Mutational analysis of a nanobody against a helix-turn-helix transcriptional regulator

Target, a helix-turn-helix transcriptional regulator from Alphaproteobacteria: MIDLVDEQTACRIIGGESNPIHRSTLWRGINSGRYPRPLKMNQSTNRWRRDELIAVIERAVAERDEQAA

Starting nanobody (VHH): QVQLVESGGGLVQPGGSLRLSCAASGSIFGEARKGWYRQAPGKQRELVAHISYLGTANYADSVKGRFTISRDNAKNTVYLQMNSLKPEDTAVYYCNEQAYGLDPDGNLLPERYDSWGQGTQVTVSS

The predicted pose of the binder on its target:
Amino acid sequence: MIDLVDEQTACRIIGGESNPIHRSTLWRGINSGRYPRPLKMNQSTNRWRRDELIAVIERAVAERDEQAA
Amino acid sequence: QVQLVESGGGLVQPGGSLRLSCAASGSIFGEARKGWYRQAPGKQRELVAHISYLGTANYADSVKGRFTISRDNAKNTVYLQMNSLKPEDTAVYYCNEQAYGLDPDGNLLPERYDSWGQGTQVTVSS
Repeated sequence: MIDLVDEQTACRIIGGESNPIHRSTLWRGINSGRYPRPLKMNQSTNRWRRDELIAVIERAVAERDEQAA
Repeated sequence: QVQLVESGGGLVQPGGSLRLSCAASGSIFGEARKGWYRQAPGKQRELVAHISYLGTANYADSVKGRFTISRDNAKNTVYLQMNSLKPEDTAVYYCNEQAYGLDPDGNLLPERYDSWGQGTQVTVSS
């Protein structure tokens, strides 16, 4: 079973525990390709795969780590 | 607030094995990078291994091929399987969590969570 999260949780995962990004920032990133697009569960319900959101963070961390090499 | 509790340390002969565990409690943010660090008497604390939420592991050169890090995301627990132990592995082993986030422009923020356990002693003596 895929672990899915709502928009509020997606914003928190991207920005960090105490500093979630605003939803407008999330959608700007989705539209530009920076963040994954949601799964549409029905007309008004969006869900994101937790692992896809975390992959964005982990790629950024890996890029920082490669700079040290 | 996150609390990290290590277990599994002890005294072992050279060539032996130990498995360390570290359970996290508190925060629901189980997405942190988890790691093991160690500190021998008179030395600086050093990285042993870390593993990302998605399973990417990295090891210090001194332990590659002998130690294996793993994690159980459902239990918020990280493990360190230590095989072929040597006297130079003697140290206090600390569990660590590091969580990251992005700013509004998509740039990586500095580490926001850096949580440490109390440590568990590993002694490898002939």

The site comprises a helical face of the target, running from R50 to D65, and a neighbouring segment around I14 and E17. In the starting binder, CDR2 residues S52, Y53 and L54 gather around target I54 and E58. In CDR1, F29 lies against target E17, while E31 and R33 form salt bridges with target R50 and D65. CDR3 spans both regions through Y100, L102, L108 and Y113.

All structures and binding outcomes described here are computational predictions, not measurements. Residues are numbered sequentially along each chain, not by an antibody scheme. Mutations are always in the binder, and each mutant is built on and compared with the template, the best design up to that point.

(1) The mutant Y53->S, Y113->L is expected to be a weaker binder and is not kept. S53 hydrogen-bonds to target E58 but gives up the tyrosine's packing against target I54, and binder S52 and L54 lose their hydrogen bonds to that glutamate. L113 retains neither the packing nor the hydrogen bond that Y113 makes with target E17. Binder E111 gains contacts with target G16 and E17, apparently too little to compensate.

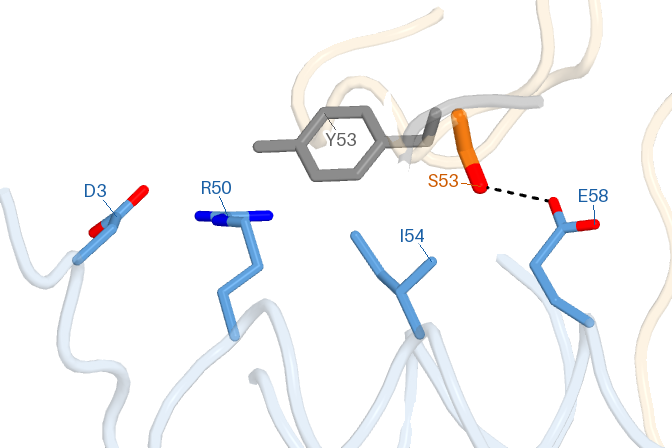
Y53->S near target R50, I54 and E58, with the old side chain in gray, the new one in orange and target residues in blue. Throughout, dashed lines are the polar contacts of just the one model drawn; the discussion ignores those that don't recur across predictions.

(2) Y100->F with G106->T comes out behind in the prediction, and the template stays. F100 still rests on target V61 and adds R64, while T106 loses the glycine's faint contact with target R34 and Y35. Elsewhere in CDR3, L108 leaves target A60, V61 and R64, as P104 and L109 find new contacts. This rearrangement of the loop may account for the cost.

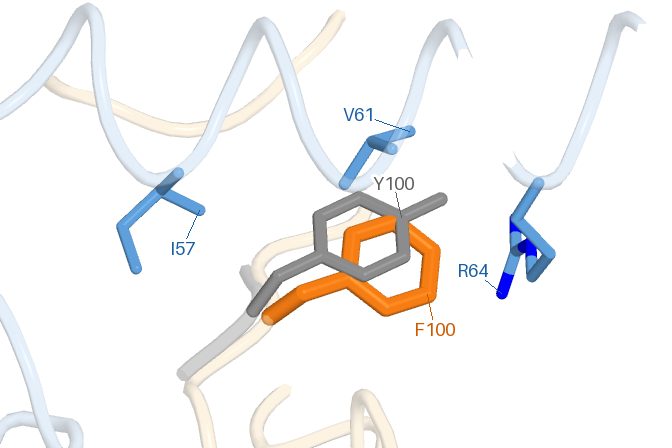
Y100->F beside target I57, V61 and R64.

(3) Together, L54->F, G101->I and D105->E are predicted to be strongly deleterious and are dropped. No reliable complex is obtained, so only the template offers clues. There, binder L54 fits among target D51, I54, A55 and E58, and G101 skims target I14, G15, G16 and I57. Bulkier side chains could crowd either place.

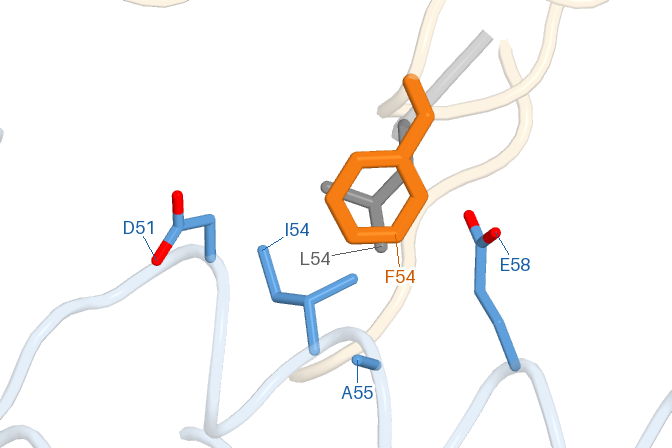
L54->F among target D51, I54, A55 and E58.

(4) The mutant Y100->R, L102->P, Y113->H falls far behind in the prediction and is discarded, its placement on the target uncertain. In the template, L102 touches target I14 and I57 and forms a main-chain hydrogen bond with I14. Proline has no amide hydrogen and restricts the backbone, so it may disrupt this pairing. The mutant also replaces the tyrosines that meet target V61 and E17.

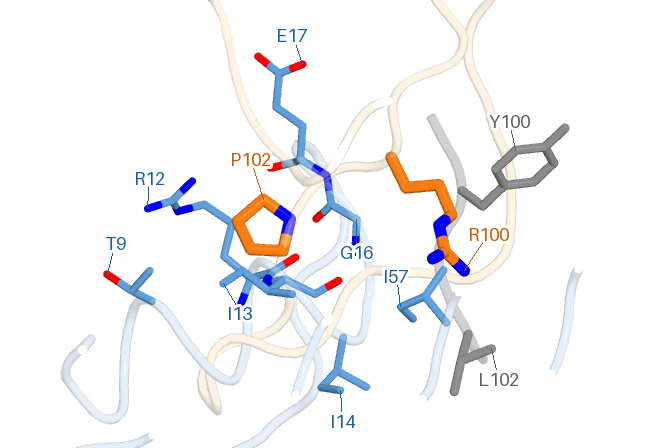
L102->P and Y100->R, superposed on the template's pose, with target I13, I14, E17 and I57.

(5) S52->G, Y100->V and L102->Y give what is expected to be a much weaker binder, which is set aside. The model settles on no trustworthy binding mode. Glycine lacks the hydroxyl with which S52 can bond to target E58, valine has less reach toward target V61, and tyrosine may be too large for the leucine's place by target I14 and I57.

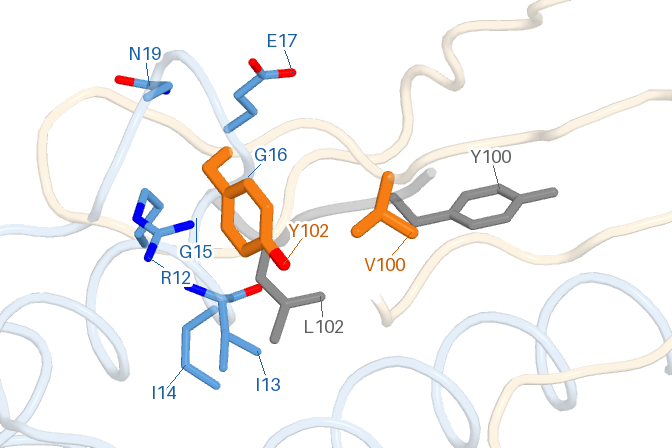
L102->Y and Y100->V, overlaid on the template's pose, near target I14, G15, G16 and E17.

(6) The mutant E31->Y, P104->G comes out ahead in the prediction and becomes the template. Y31 trades a salt bridge with target R50 for a hydrogen bond, keeps the contact with target I54, and adds packing against target I13 and R50. An aromatic ring plausibly covers these nonpolar surfaces better than glutamate does. G104 only grazes target T25 but may relax CDR3, where E111 now reaches target G16 and E17. The two contributions cannot be separated.

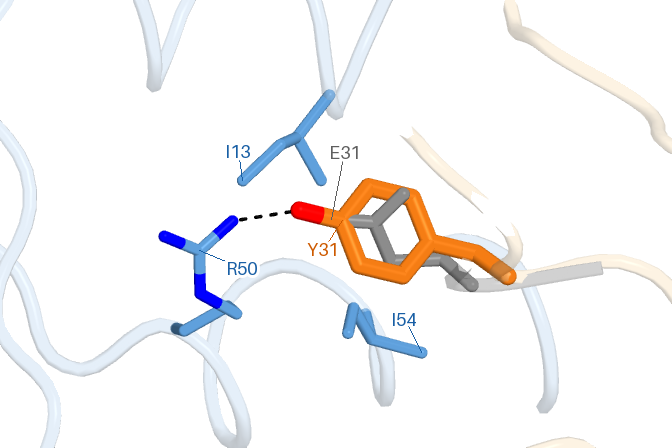
E31->Y beside target I13, R50 and I54.

(7) Combining Y53->W, Y100->K and L102->F is predicted to be highly deleterious, and none is retained. The complex cannot be modelled with confidence. In the template, Y100 lies against target V61 and R64 and now hydrogen-bonds to the arginine, so lysine would bring one positive charge toward another. The larger side chains at binder positions 53 and 102 may also fit poorly against target I54 and I14.

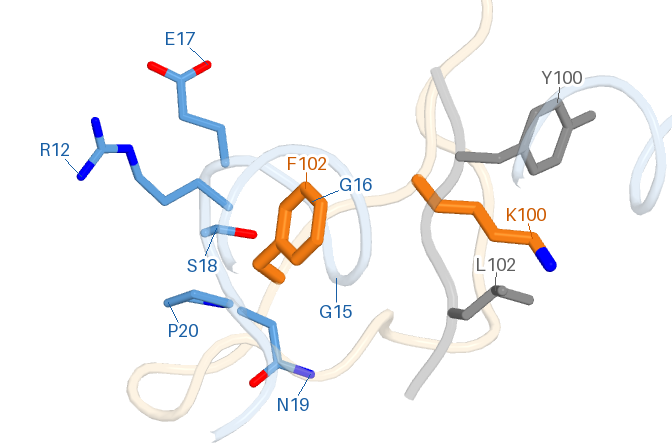
L102->F and Y100->K, placed on the template's pose, near target G15, G16, E17 and N19.

(8) With Y31->G and L108->R, the nanobody is expected to be a far weaker binder, so the template is unchanged. No dependable arrangement of the chains emerges. Glycine removes the ring that covers target I13, R50 and I54. Arginine puts a charge where leucine meets target A60 and V61, close to the positive target R64. Either change could be damaging.

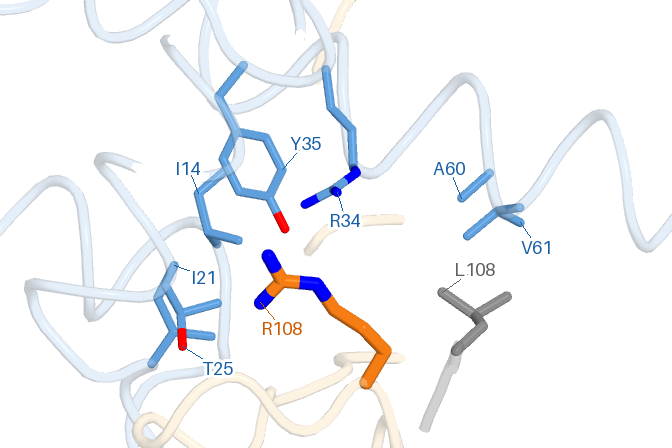
L108->R, superposed on the template's pose, with target R34, Y35, A60 and V61.

(9) G101->N with D103->P comes out well behind in the prediction and is not pursued. The model cannot place this mutant reliably. Both original residues touch the target only lightly, but they flank binder L102. A side chain at 101 or a rigid proline at 103 may distort the backbone that pairs with target I14.

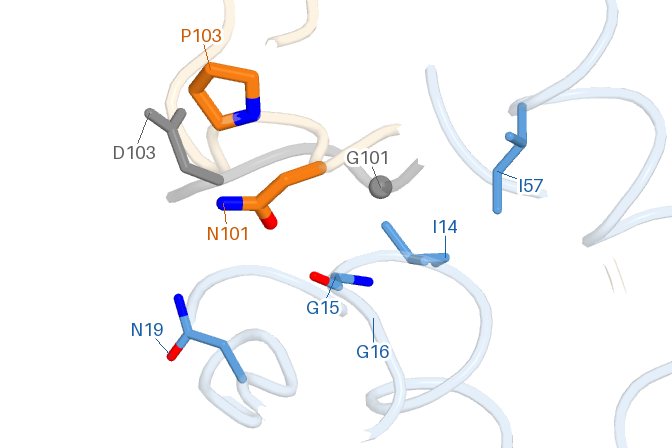
G101->N and D103->P near target I14, G15, G16 and I57.

(10) The pair Y53->R, G104->A is predicted to be strongly deleterious and is rejected. Its binding mode is unresolved. Although arginine might seem a good partner for target E58, Y53 bonds to that residue through its backbone and otherwise lies against the nonpolar target I54, which may suit a ring better. An effect of alanine on the shape of CDR3 cannot be excluded.

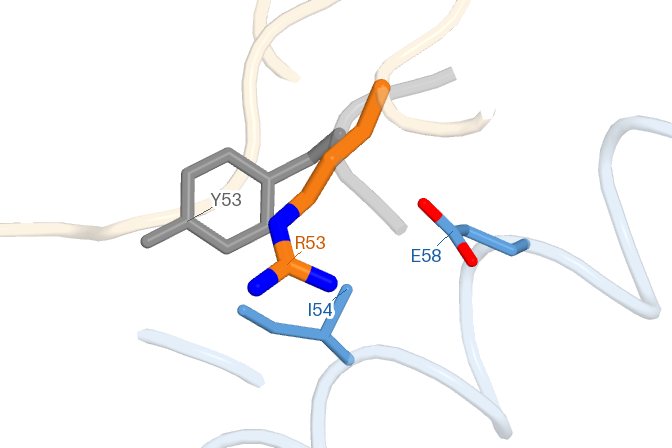
Y53->R beside target I54 and E58.

(11) The mutant I28->N, F29->L, S52->D is expected to be a weaker binder and is not carried forward. D52 places a carboxylate next to target E58 where serine offered a hydrogen bond, making repulsion a likely cost. Nearby, binder Y53 loses its backbone bond to that glutamate, and binder L54 parts from target I54. N28 remains peripheral, while L29 keeps target E17, adds R12 and bonds to R50 through its backbone.

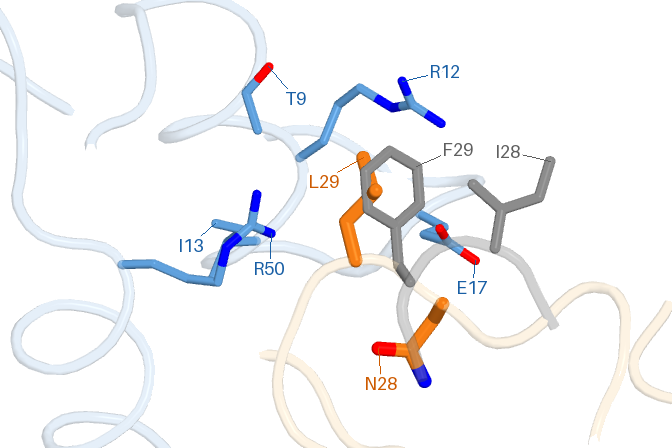
F29->L and I28->N near target R12, I13, E17 and R50.

(12) Y31->I, S52->R and G101->L leave the mutant far behind in the prediction, and the template stands. No credible complex is found. Isoleucine cannot reproduce the tyrosine's hydrogen bond to target R50, and leucine adds bulk where glycine passes close to target I14 through G16. Arginine complements the charge of target E58 but may be too long for the serine's position.

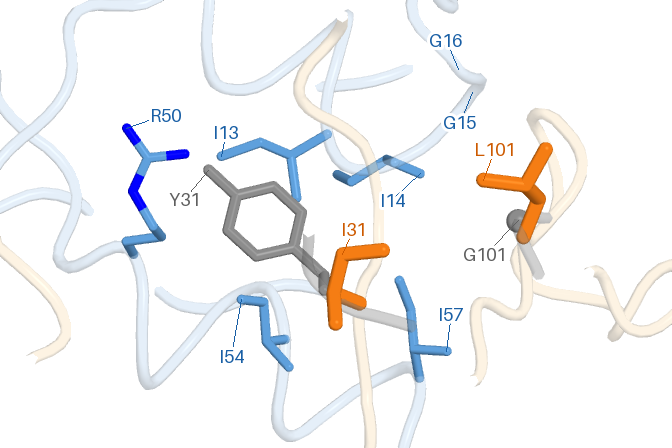
G101->L and Y31->I with target I14, G15, G16, R50 and I54.

(13) The combination F29->Y, R33->L, Y53->F is predicted to be deleterious and is dropped. L33 forfeits the salt bridge to target D65, which may outweigh relief from the nearby positive charge of target R64. F53 stays against target I54 but lacks the backbone bond to E58. Y29 keeps target E17 and adds a backbone bond to R50, while binder Y31 shifts from target I13 toward I57, E58 and V61.

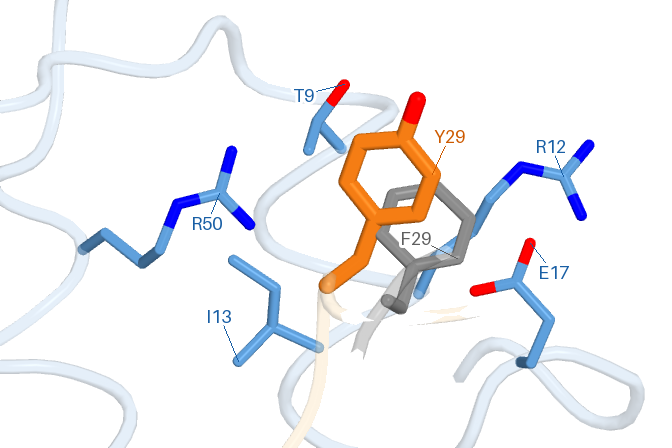
F29->Y near target R12, I13, E17 and R50.

(14) F29->A with L108->Y is expected to make a much weaker binder and is not adopted. The predicted placement is unreliable. Alanine removes most of the side chain that lies on target E17, and tyrosine may not fit where leucine sits against target A60, V61 and R64. Both replacements tried at binder position 108 are larger and more polar than leucine, though neither appears alone.

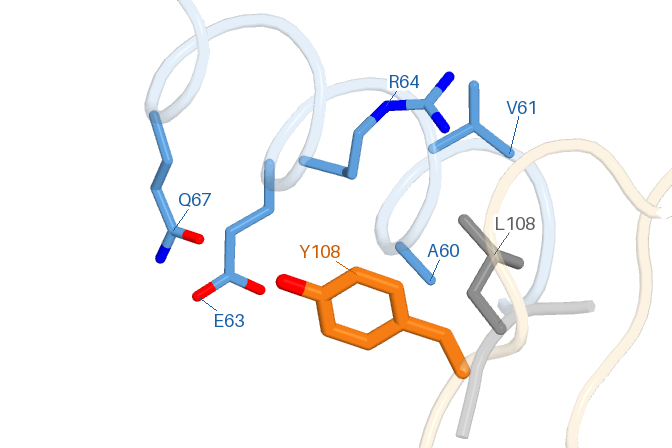
L108->Y beside target A60, V61 and R64.

(15) The mutant F29->L, D105->K, R112->L is predicted to be beneficial and becomes the new template. L29 lies against target E17 as phenylalanine did. K105 just reaches target R34, L112 brushes target G15 and G16, and binder E111 loses its contacts with target G16 and E17. These contacts do not explain the gain. The presence of F29->L here does suggest that the deficit of mutant 11 comes from its other mutations.

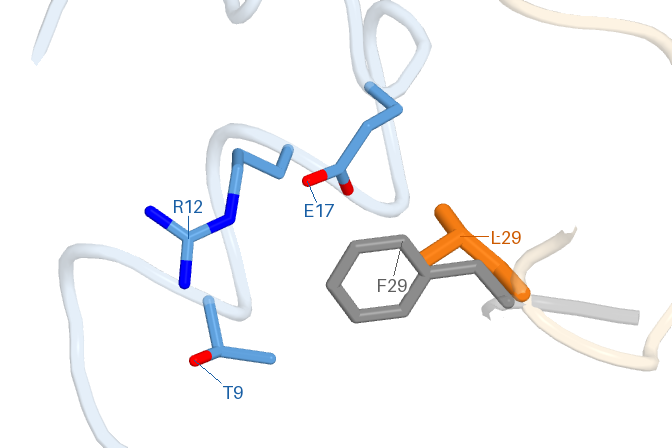
F29->L near target T9, R12 and E17.

(16) K34->R with E111->P is expected to give a stronger binder, and both mutations enter the template. Neither new residue contacts the target persistently, so any effect is probably indirect, perhaps through loop shape. Binder L29 now also lies against target T9, R12 and I13. Meanwhile, binder Y31 leaves target I13, and the S52 packing and Y53 backbone bond at target E58 are lost.

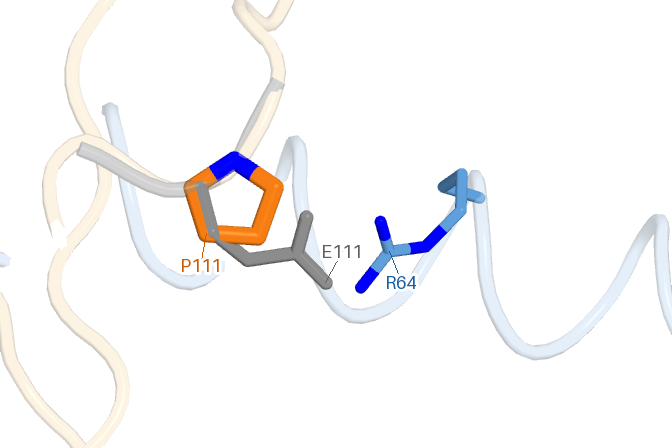
E111->P with target R64.

(17) The mutant I28->M, G30->T comes out behind in the prediction and is set aside. M28 touches target E17 but lacks the backbone hydrogen bond that I28 makes to target R50, and T30 loses the glycine's light contact with target I13, R50 and I54. Between them, L29 withdraws from target T9, R12 and I13, suggesting that its neighbours help position it.

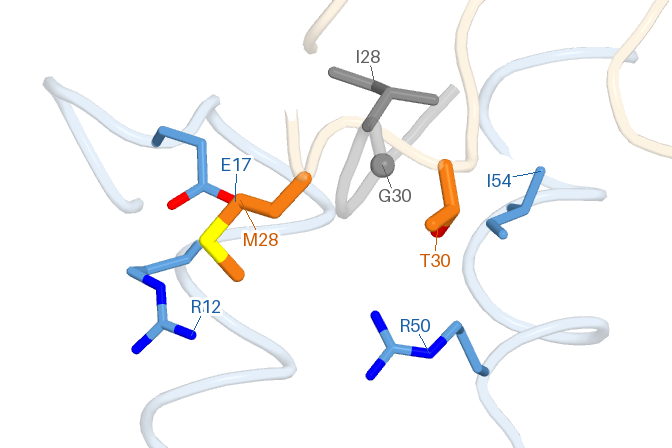
G30->T and I28->M, with the template laid onto the mutant's pose, near target R12, E17, R50 and I54.

(18) Y100->F with G101->R is predicted to be deleterious, leaving the template in place. F100 keeps target V61 but loses both the packing and the hydrogen bond with target R64. R101 lies against target G15, and binder T56 loses its hydrogen bond to target E58. The missing hydroxyl may contribute, but Y100->F also accompanies a loss in mutant 2, whose template lacks that bond, and it is never tested alone.

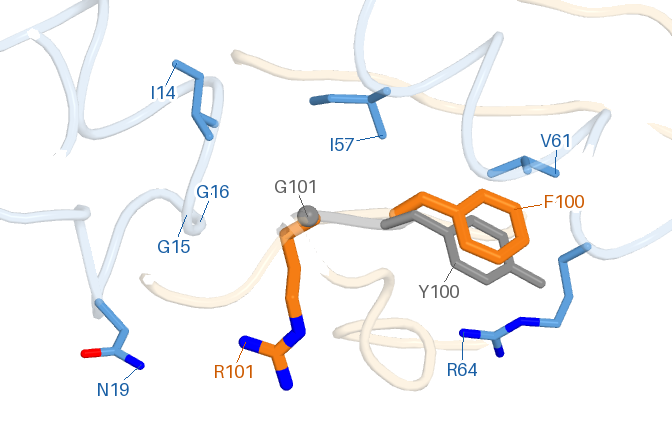
Y100->F and G101->R near target I14, G15, V61 and R64.

The best design is mutant 16, which carries F29->L, E31->Y, K34->R, P104->G, D105->K, E111->P and R112->L. It comes out far ahead of the starting nanobody in the prediction, and its interface is modelled with confidence.

Final nanobody: QVQLVESGGGLVQPGGSLRLSCAASGSILGYARRGWYRQAPGKQRELVAHISYLGTANYADSVKGRFTISRDNAKNTVYLQMNSLKPEDTAVYYCNEQAYGLDGKGNLLPPLYDSWGQGTQVTVSS

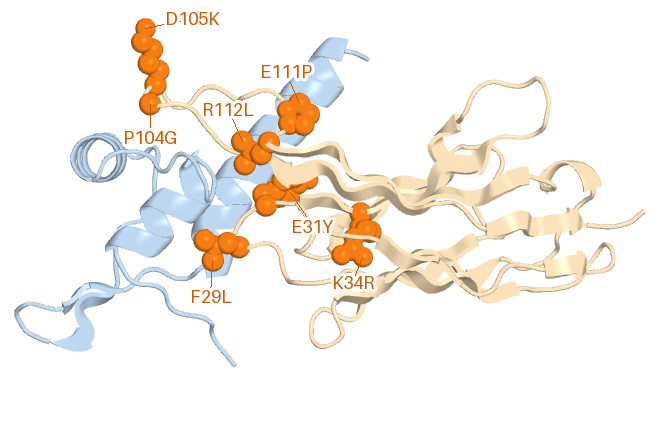
The final complex, with the target in pale blue, the binder in pale orange and side chains that differ from the start as orange spheres.

For this target, the predictions favor nonpolar coverage of the helical face, edged with hydrogen bonds. Binder Y31 ends up across target I54, I57, E58 and V61, and Y53 contacts target I54 and bonds to R50, so both positions appear to suit tyrosine. Leucines serve at binder position 54 against target I54 and A55, at 102 against target I14 and I57, and at 108 against target A60, V61 and R64. Another, L29, covers target T9, R12, I13 and E17.

Among polar contacts, the predictions favor small hydroxyl side chains at binder positions 52 and 56 for target E58, arginine at 33 for target D65, and tyrosine at 100 for target R64. Backbone bonds link binder I28 and L29 to target R50, and binder L102 to target I14, so the loop shapes around them are probably worth preserving.

The predictions disfavor an acidic residue beside target E58, additional positive charges near target R64, aromatic or proline replacements of binder L102, enlargement of L54 or L108, and any of the side chains tried in place of G101. Since every mutant combines several mutations, these preferences are inferences rather than isolated effects.